# Editing a minibinder against a Blumeria TMEM205-like protein

The target is a TMEM205-like domain-containing protein from Blumeria.

Target sequence: MSDVSLFNTRAPYHITVYGLLSGTQFFQSFIGSIVAYKVLSRPEFSRLQQKLFPIYFTLQTTLSALLFFTFPGGKTLTSGFNGARSDKWGAFIPLATTFITSSLNLLLIGPATTSIMLERKVQETRDNKKCTDQGPHSEQMEKLNFRFGTLHSLSTLCNLAGFIGTVWYGSTLAKRIR

Starting binder sequence: SSWLETASEIADEVIEMLKNGEIDDEYAYYVYRMLIENAALGVLSSLETDDEEFKEATKELVEKVLEIDMLIGRRF

Modelled complex:
Amino acid sequence: MSDVSLFNTRAPYHITVYGLLSGTQFFQSFIGSIVAYKVLSRPEFSRLQQKLFPIYFTLQTTLSALLFFTFPGGKTLTSGFNGARSDKWGAFIPLATTFITSSLNLLLIGPATTSIMLERKVQETRDNKKCTDQGPHSEQMEKLNFRFGTLHSLSTLCNLAGFIGTVWYGSTLAKRIR
Amino acid sequence: SSWLETASEIADEVIEMLKNGEIDDEYAYYVYRMLIENAALGVLSSLETDDEEFKEATKELVEKVLEIDMLIGRRF
């Protein structure tokens, strides 16, 4: 009711930004991707995800940064460590996790994955053999396939950590609702 | 049907595609990412419920996601 006015003037912004962050994550994971999987051919699904994930990580990075800087009681980045007794573990660490993991995906892992996918396509032409075909691959294709798998695994783990961070922070926000 | 049942059915389909060699690596990783997030939410939700049917469905999905991870790793 009027409890929002007891925090600070940024509480309505903060709650709205969290809703956008969590809503984007839930839509992508539980609605958008599932519907796309069911209605698109395999190449169409992959192409869609390839275009959506950079947008998704941009949103995650931006919205988590806004949550971090609009956190009630925060003044500087280090104020999150020295805030109220539960704010460090319930707010700062979860939000920092989401921001860092989405930033890594957006700026480092995503571009590297795209580069490797392109190199694999070139190597397929040189080898006259698809990267997914059975049998022995050239030494270069084996190296590219290993990097491809490693980058995707890292991206997935970062995304999962960021998802967990958002859910964890939602628990903190629930304590502010009566 | 529940969202865990839907994810589990998709996982089964992906496992079959990977075993048959019919799936593209990039496609497999995007679907795997979707499925691991569903499994993670199932695990987190299991901590807040006593519903044994839900917990068993979550365990089943986690096992399938781990099988997908192994199959993806073996293709290279």

Every structure and binding effect described here is a computed prediction, and none comes from a measurement.

1. E13, in the binder's first helix, hydrogen-bonds to target Y37. Is the binder predicted to be worse after E13V? Yes, it binds worse in the model. Valine makes no lasting contact with the target, and the whole binder settles into a different pose. A short hydrocarbon side chain cannot accept a hydrogen bond from a tyrosine hydroxyl, so the edit probably removes a link that helps position the binder. The starting design remains the incumbent, the best so far.

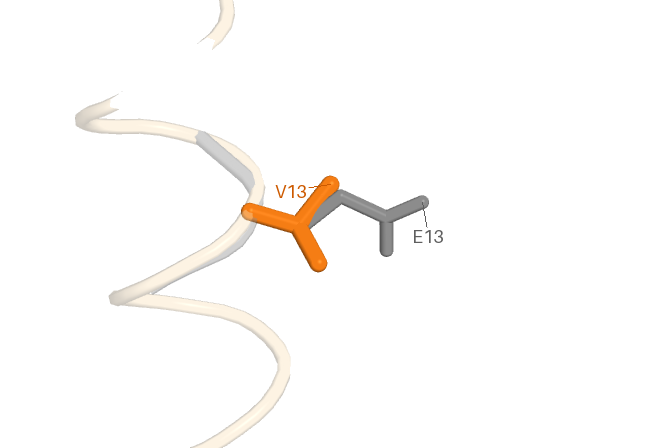
E13V, with the old binder laid onto the new pose and the old side chain in gray and the new in orange; target residues, blue in these close-ups, are too distant to be drawn here. In every panel, a dashed line is a polar contact in that particular model; some don't hold up in repeat predictions, and the text doesn't count them.

2. Binder W3, near the start of the first helix, has no consistent contact with the target. Judge the W3Y variant: does predicted binding drop? Yes, it drops. Tyrosine makes no consistent contact either, and elsewhere binder Y29 loses touch with target G149. The contacts offer little explanation, and W3 stays.

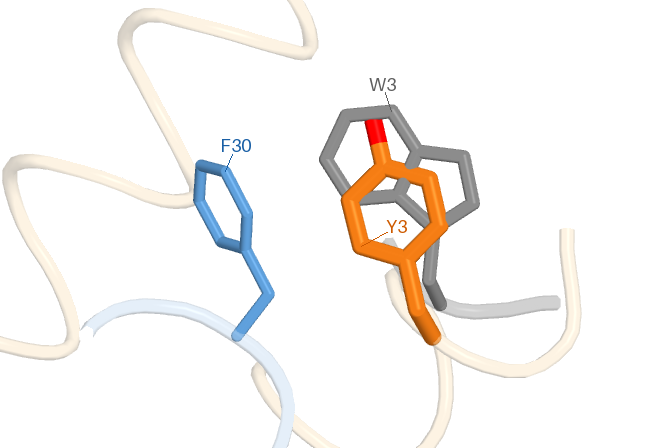
W3Y, shown with target F30.

3. M34, in the binder's second helix, rests against target S33 and I34. Should M34I be carried forward? Yes, it seems to boost predicted binding. Isoleucine keeps both neighbors and also reaches target F45. Binder E22 gains a salt bridge to target R42 and binder I23 moves against that same arginine, while binder D25 leaves target T132. A compact, branched side chain may fill this largely hydrophobic spot more snugly than flexible methionine does. The M34I design becomes the incumbent.

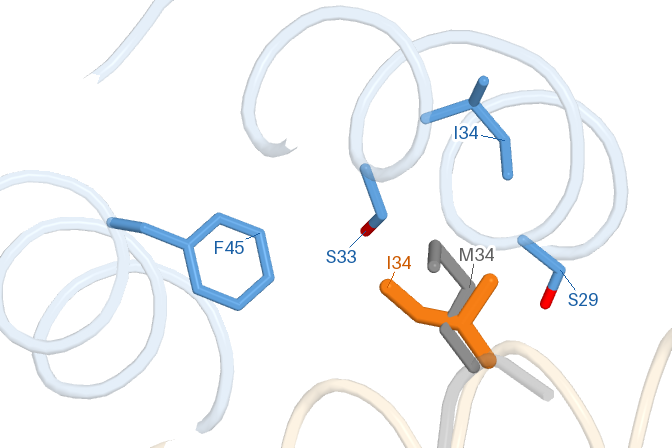
M34I, shown with target S29, S33, I34 and F45.

4. The binder's new I34 touches target S33, I34 and F45. What happens to binding with I34L? It is predicted to decrease. Leucine holds on to S33 and I34 but misses F45. Binder I23 also loses target R42, although binder R33 picks up target T156. Leucine and isoleucine have the same atoms and branch at different points, so shape is the likely explanation: of the three residues tried here, only isoleucine reaches the F45 ring. It stays in place.

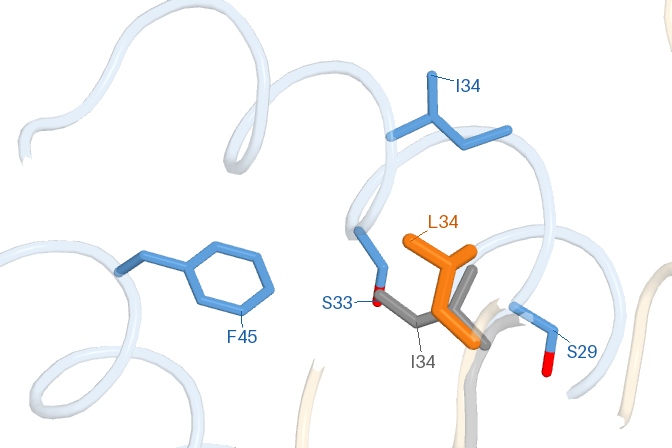
I34L, shown with target S29, S33, I34 and F45.

5. Further along the second helix, binder I36 touches target L160, while binder N38 lies against target F30 and hydrogen-bonds to the backbone of target S29. Is I36V+N38H an upgrade or a downgrade? An upgrade, by prediction. Valine keeps L160 and adds target T156. Histidine gives up the backbone bond but touches both F30 and target I34. Meanwhile, binder E22 loses its salt bridge, and binder I34 parts from target I34. The smaller valine may let the helix sit closer, and the histidine ring may suit its nonpolar neighbors, but neither edit is tested alone, so neither can claim the gain. Both join M34I in the incumbent.

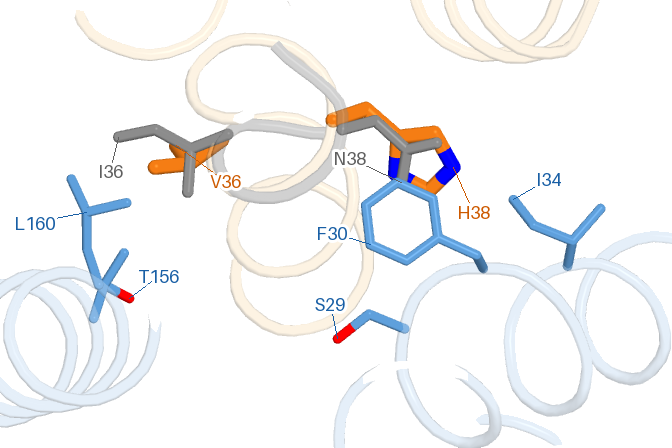
I36V+N38H, shown with target S29, F30, I34, T156 and L160.

6. Binder E26, early in the second helix, hydrogen-bonds to target Q50 and lies against Q50, M117 and F148. Is the binder expected to be worse after E26W? Yes, it binds far worse in the model. Tryptophan touches the same target residues plus T113 and H152, and binder Y27 gains a backbone hydrogen bond to target S46. The hydrogen bond to Q50, however, is gone. Broader contact apparently cannot replace that polar pairing, and the large ring may also crowd the site. E26 stays.

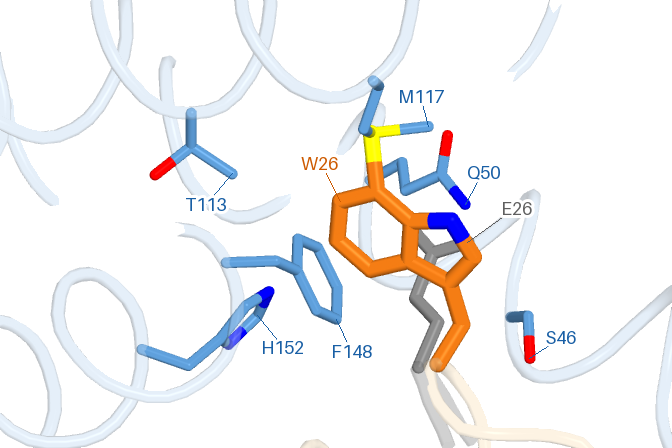
E26W, shown with target S46, Q50, T113, M117, F148 and H152.

7. Next door, binder Y27 nestles among target Y37, R42 and F45. Judge the Y27E variant: does modelled binding drop? Yes, it drops. Glutamate touches target R42, P43 and S46, leaving both aromatic partners behind, and it forms no salt bridge with the arginine. Other contacts shift too, with binder Y29 losing target G149 and binder Y32 finding target H152. This patch probably wants a broad ring against its own rings more than it wants a negative charge. The incumbent keeps Y27.

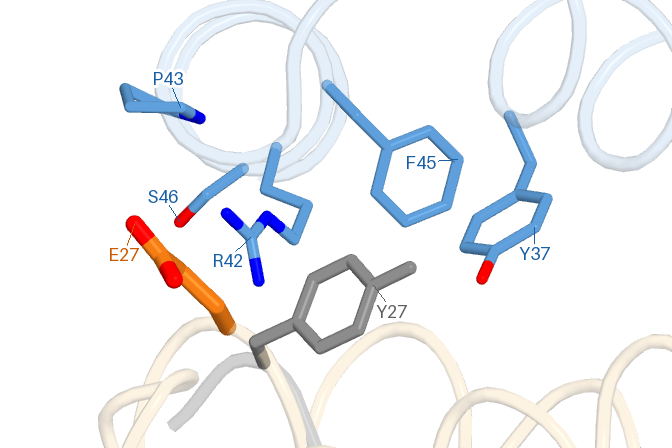
Y27E, shown with target Y37, R42, P43, F45 and S46.

8. Back at binder E26, the glutamate still bonds to target Q50 and touches M117 and F148. Should E26A be carried forward? No, it seems to undermine predicted binding. Alanine only grazes M117. Binder E22 regains its salt bridge to target R42 and binder Y29 bonds to target S155, but the contacts from Y29 to target G149 and from binder I34 to target F45 disappear. Since a small side chain also does worse, crowding cannot be the whole story at this position. The missing bond to Q50 is a plausible common cause.

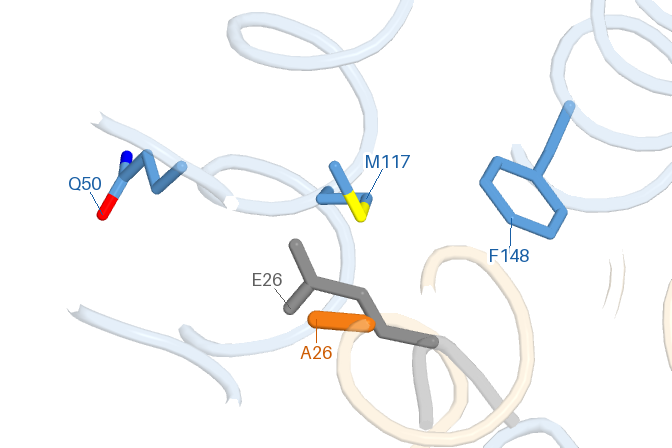
E26A, shown with target Q50, M117 and F148.

9. Starting again from binder E26, with its Q50 hydrogen bond and its contacts with target M117 and F148, what happens with E26I? Predicted binding decreases sharply. Isoleucine touches target S46, Q50 and M117, but it cannot bond to Q50 and no longer meets F148. Contacts shuffle along the helix, with binder Y30 losing target S46 and binder A40 replacing V36 against target L160. All three replacements lose the hydrogen bond, and the two bulky ones fare worst, which suggests a site that wants a polar tip on a slender stalk. E26 remains.

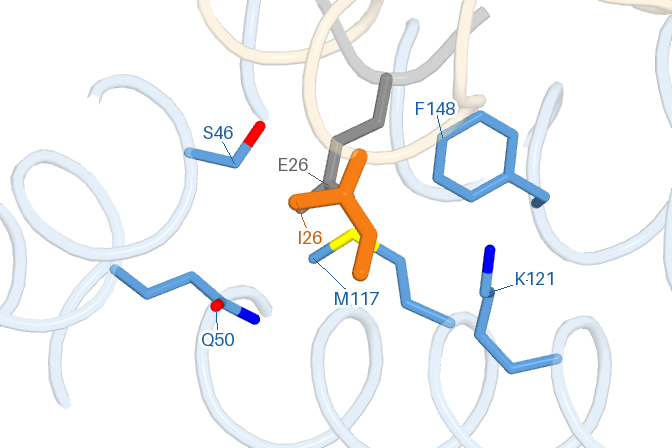
E26I, shown with target S46, Q50, M117, K121 and F148.

10. F76, the binder's last residue, sits in a loop and touches target N145. Is F76Y an upgrade or a downgrade? Neither; the prediction is a sideways move. Tyrosine keeps the N145 contact, and its hydroxyl finds no hydrogen-bond partner on the target. Binder Y29 slips off target F148 with no clear cost. The end of the chain probably has room for either ring, and the incumbent is unchanged.

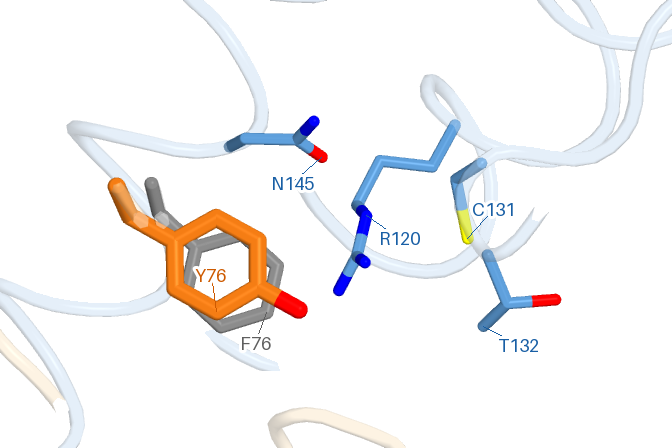
F76Y, shown with target R120, C131, T132 and N145.

11. Binder E22, in the loop between the first two helices, makes a backbone hydrogen bond to target R42. Binder E37, in the second helix, touches target S29 and hydrogen-bonds to both S29 and N159. Is the binder predicted to be worse after E22D+E37I? Yes, far worse. The pose changes, D22 has no lasting target contact, and I37 is left leaning on target F30. Isoleucine cannot make the glutamate's hydrogen bonds, so it is a natural suspect, but the shorter loop residue could matter too. The pair leaves the blame unresolved, and neither edit is kept.

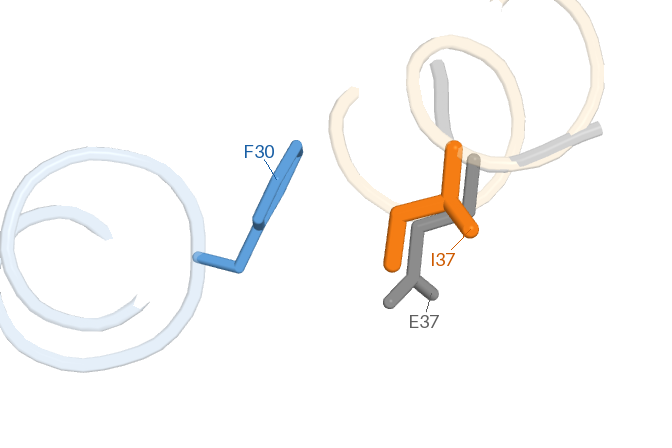
E37I, shown with target F30 and with the old binder laid onto the new pose.

12. Binder E37 still bridges target S29 and N159. Judge the E37D variant: does predicted binding drop? No, it holds steady. Aspartate preserves both hydrogen bonds and also touches target F30. Elsewhere, the salt bridge from binder E22 to target R42 returns, and binder E26 sits less snugly against target Q50. The carboxylate seems to matter more here than the length of the chain carrying it. With no clear gain, E37 stays.

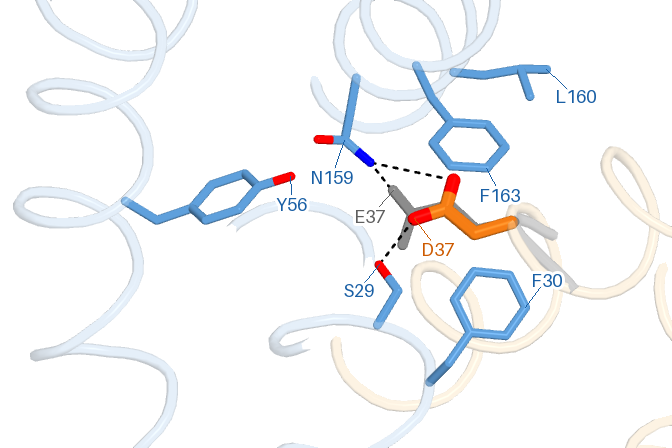
E37D, shown with target S29, F30, Y56, N159, L160 and F163.

13. In the first helix, binder E13 retains its hydrogen bond to target Y37. Should E13M be carried forward? No, it seems to undermine predicted binding severely. Methionine merely brushes Y37, while binder E26 loosens against target Q50 and binder Y29 leaves target F148. Methionine has roughly glutamate's reach but is a poor hydrogen-bond acceptor. Taken with E13V, this points to the polar bond as the useful feature, though the contacts do not explain the size of the loss.

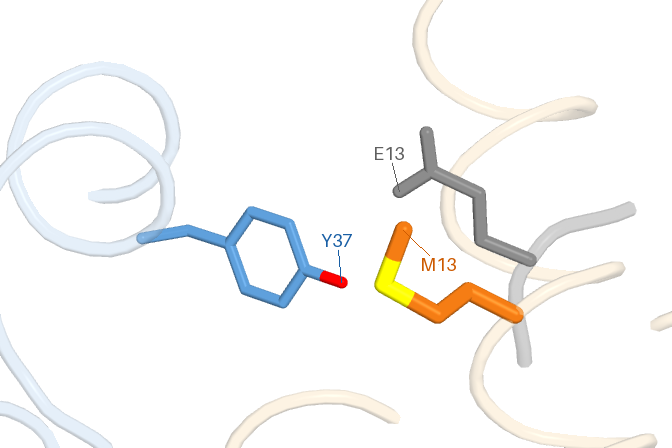
E13M, shown with target Y37.

14. Binder R33, midway along the second helix, lies against target F53, S155 and T156 and hydrogen-bonds to S155. What happens with R33K? Predicted binding stays put. Lysine still touches F53 and T156, and it bonds to both S155 and T156. Nearby, binder I34 trades target F45 for S29, and binder E37 reaches target F163. Both arginine and lysine offer a long stalk for the aromatic ring and a hydrogen-bond donor at the tip, which likely makes them interchangeable here. The incumbent keeps R33.

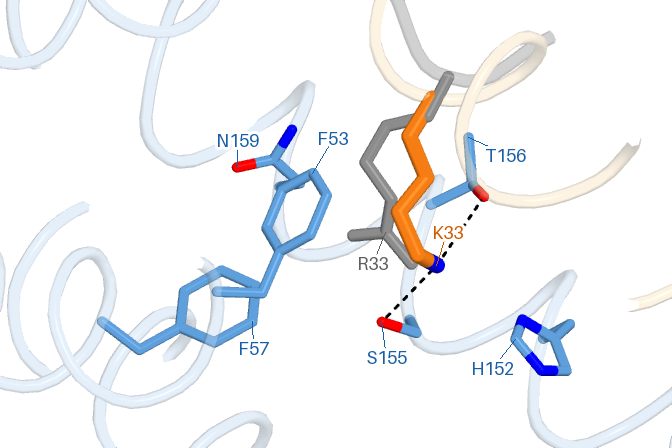
R33K, shown with target F53, F57, H152, S155, T156 and N159.

15. Binder Y30, also in the second helix, spreads across target S46, Q49, Q50, F53 and H152. Is Y30G an upgrade or a downgrade? An upgrade, according to the model. Glycine makes only glancing contact with target F45 and Q49. Binder E26 gains target S46, and binder E37 lies less closely against target S29 while keeping its hydrogen bonds. The contacts do not readily explain this gain, especially as glycine usually destabilizes a helix. Perhaps the tyrosine is too bulky for the space, and removing it lets its neighbors settle. Y30G enters the incumbent.

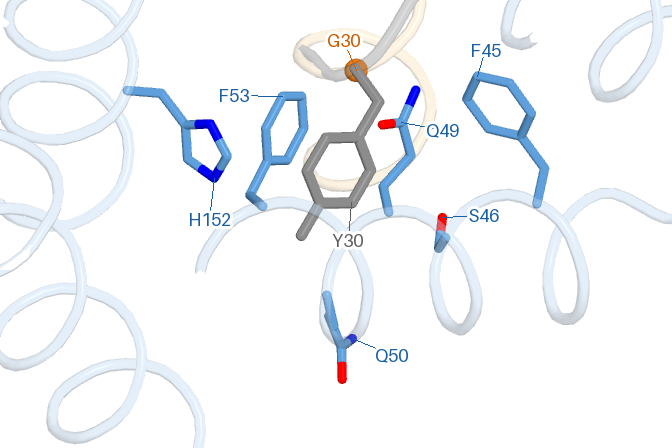
Y30G, shown with target F45, S46, Q49, Q50, F53 and H152.

The best design overall carries Y30G+M34I+I36V+N38H. It is predicted to bind far better than the starting binder, and its interface is modelled with confidence.

Final binder sequence: SSWLETASEIADEVIEMLKNGEIDDEYAYGVYRILVEHAALGVLSSLETDDEEFKEATKELVEKVLEIDMLIGRRF

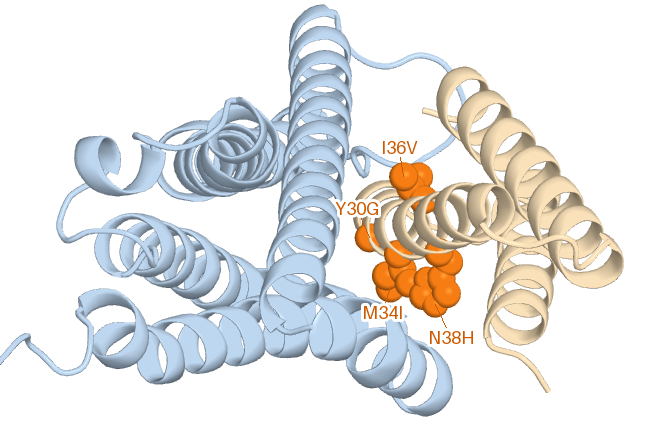
The final complex, with the target in pale blue, the binder in pale orange and the side chains that differ from the start as orange spheres.

So what does this target want? The predictions favor a binder whose second helix carries most of the interface, held in place by well-matched polar side chains. That means glutamate at binder position 26 for target Q50, either acidic residue at 37 for target S29 and N159, and arginine or lysine at 33 for target F53 and S155. From the first helix, glutamate at 13 pairs with target Y37. The final model also retains a salt bridge from binder D25 to target R120, although no round tests it.

Between those anchors, the predictions favor fit over bulk. They prefer tyrosine at binder position 27 against target Y37, R42 and F45, isoleucine at 34 beside target S33 and F45, and glycine over tyrosine at 30. Valine at 36 and histidine at 38 are favored as a pair, facing target T156 and L160 on one side and F30 and I34 on the other. Position 76 accepts phenylalanine or tyrosine, and tryptophan is preferred to tyrosine at 3, where it touches target F30 in the final model.

The changes to avoid, by these predictions, are hydrophobic replacements for binder E13 or E26, an acid in place of Y27, leucine at 34, and the E22D+E37I combination. Above all, they warn against giving up the hydrogen bond to target Q50 for a bulkier side chain, however much surface it covers.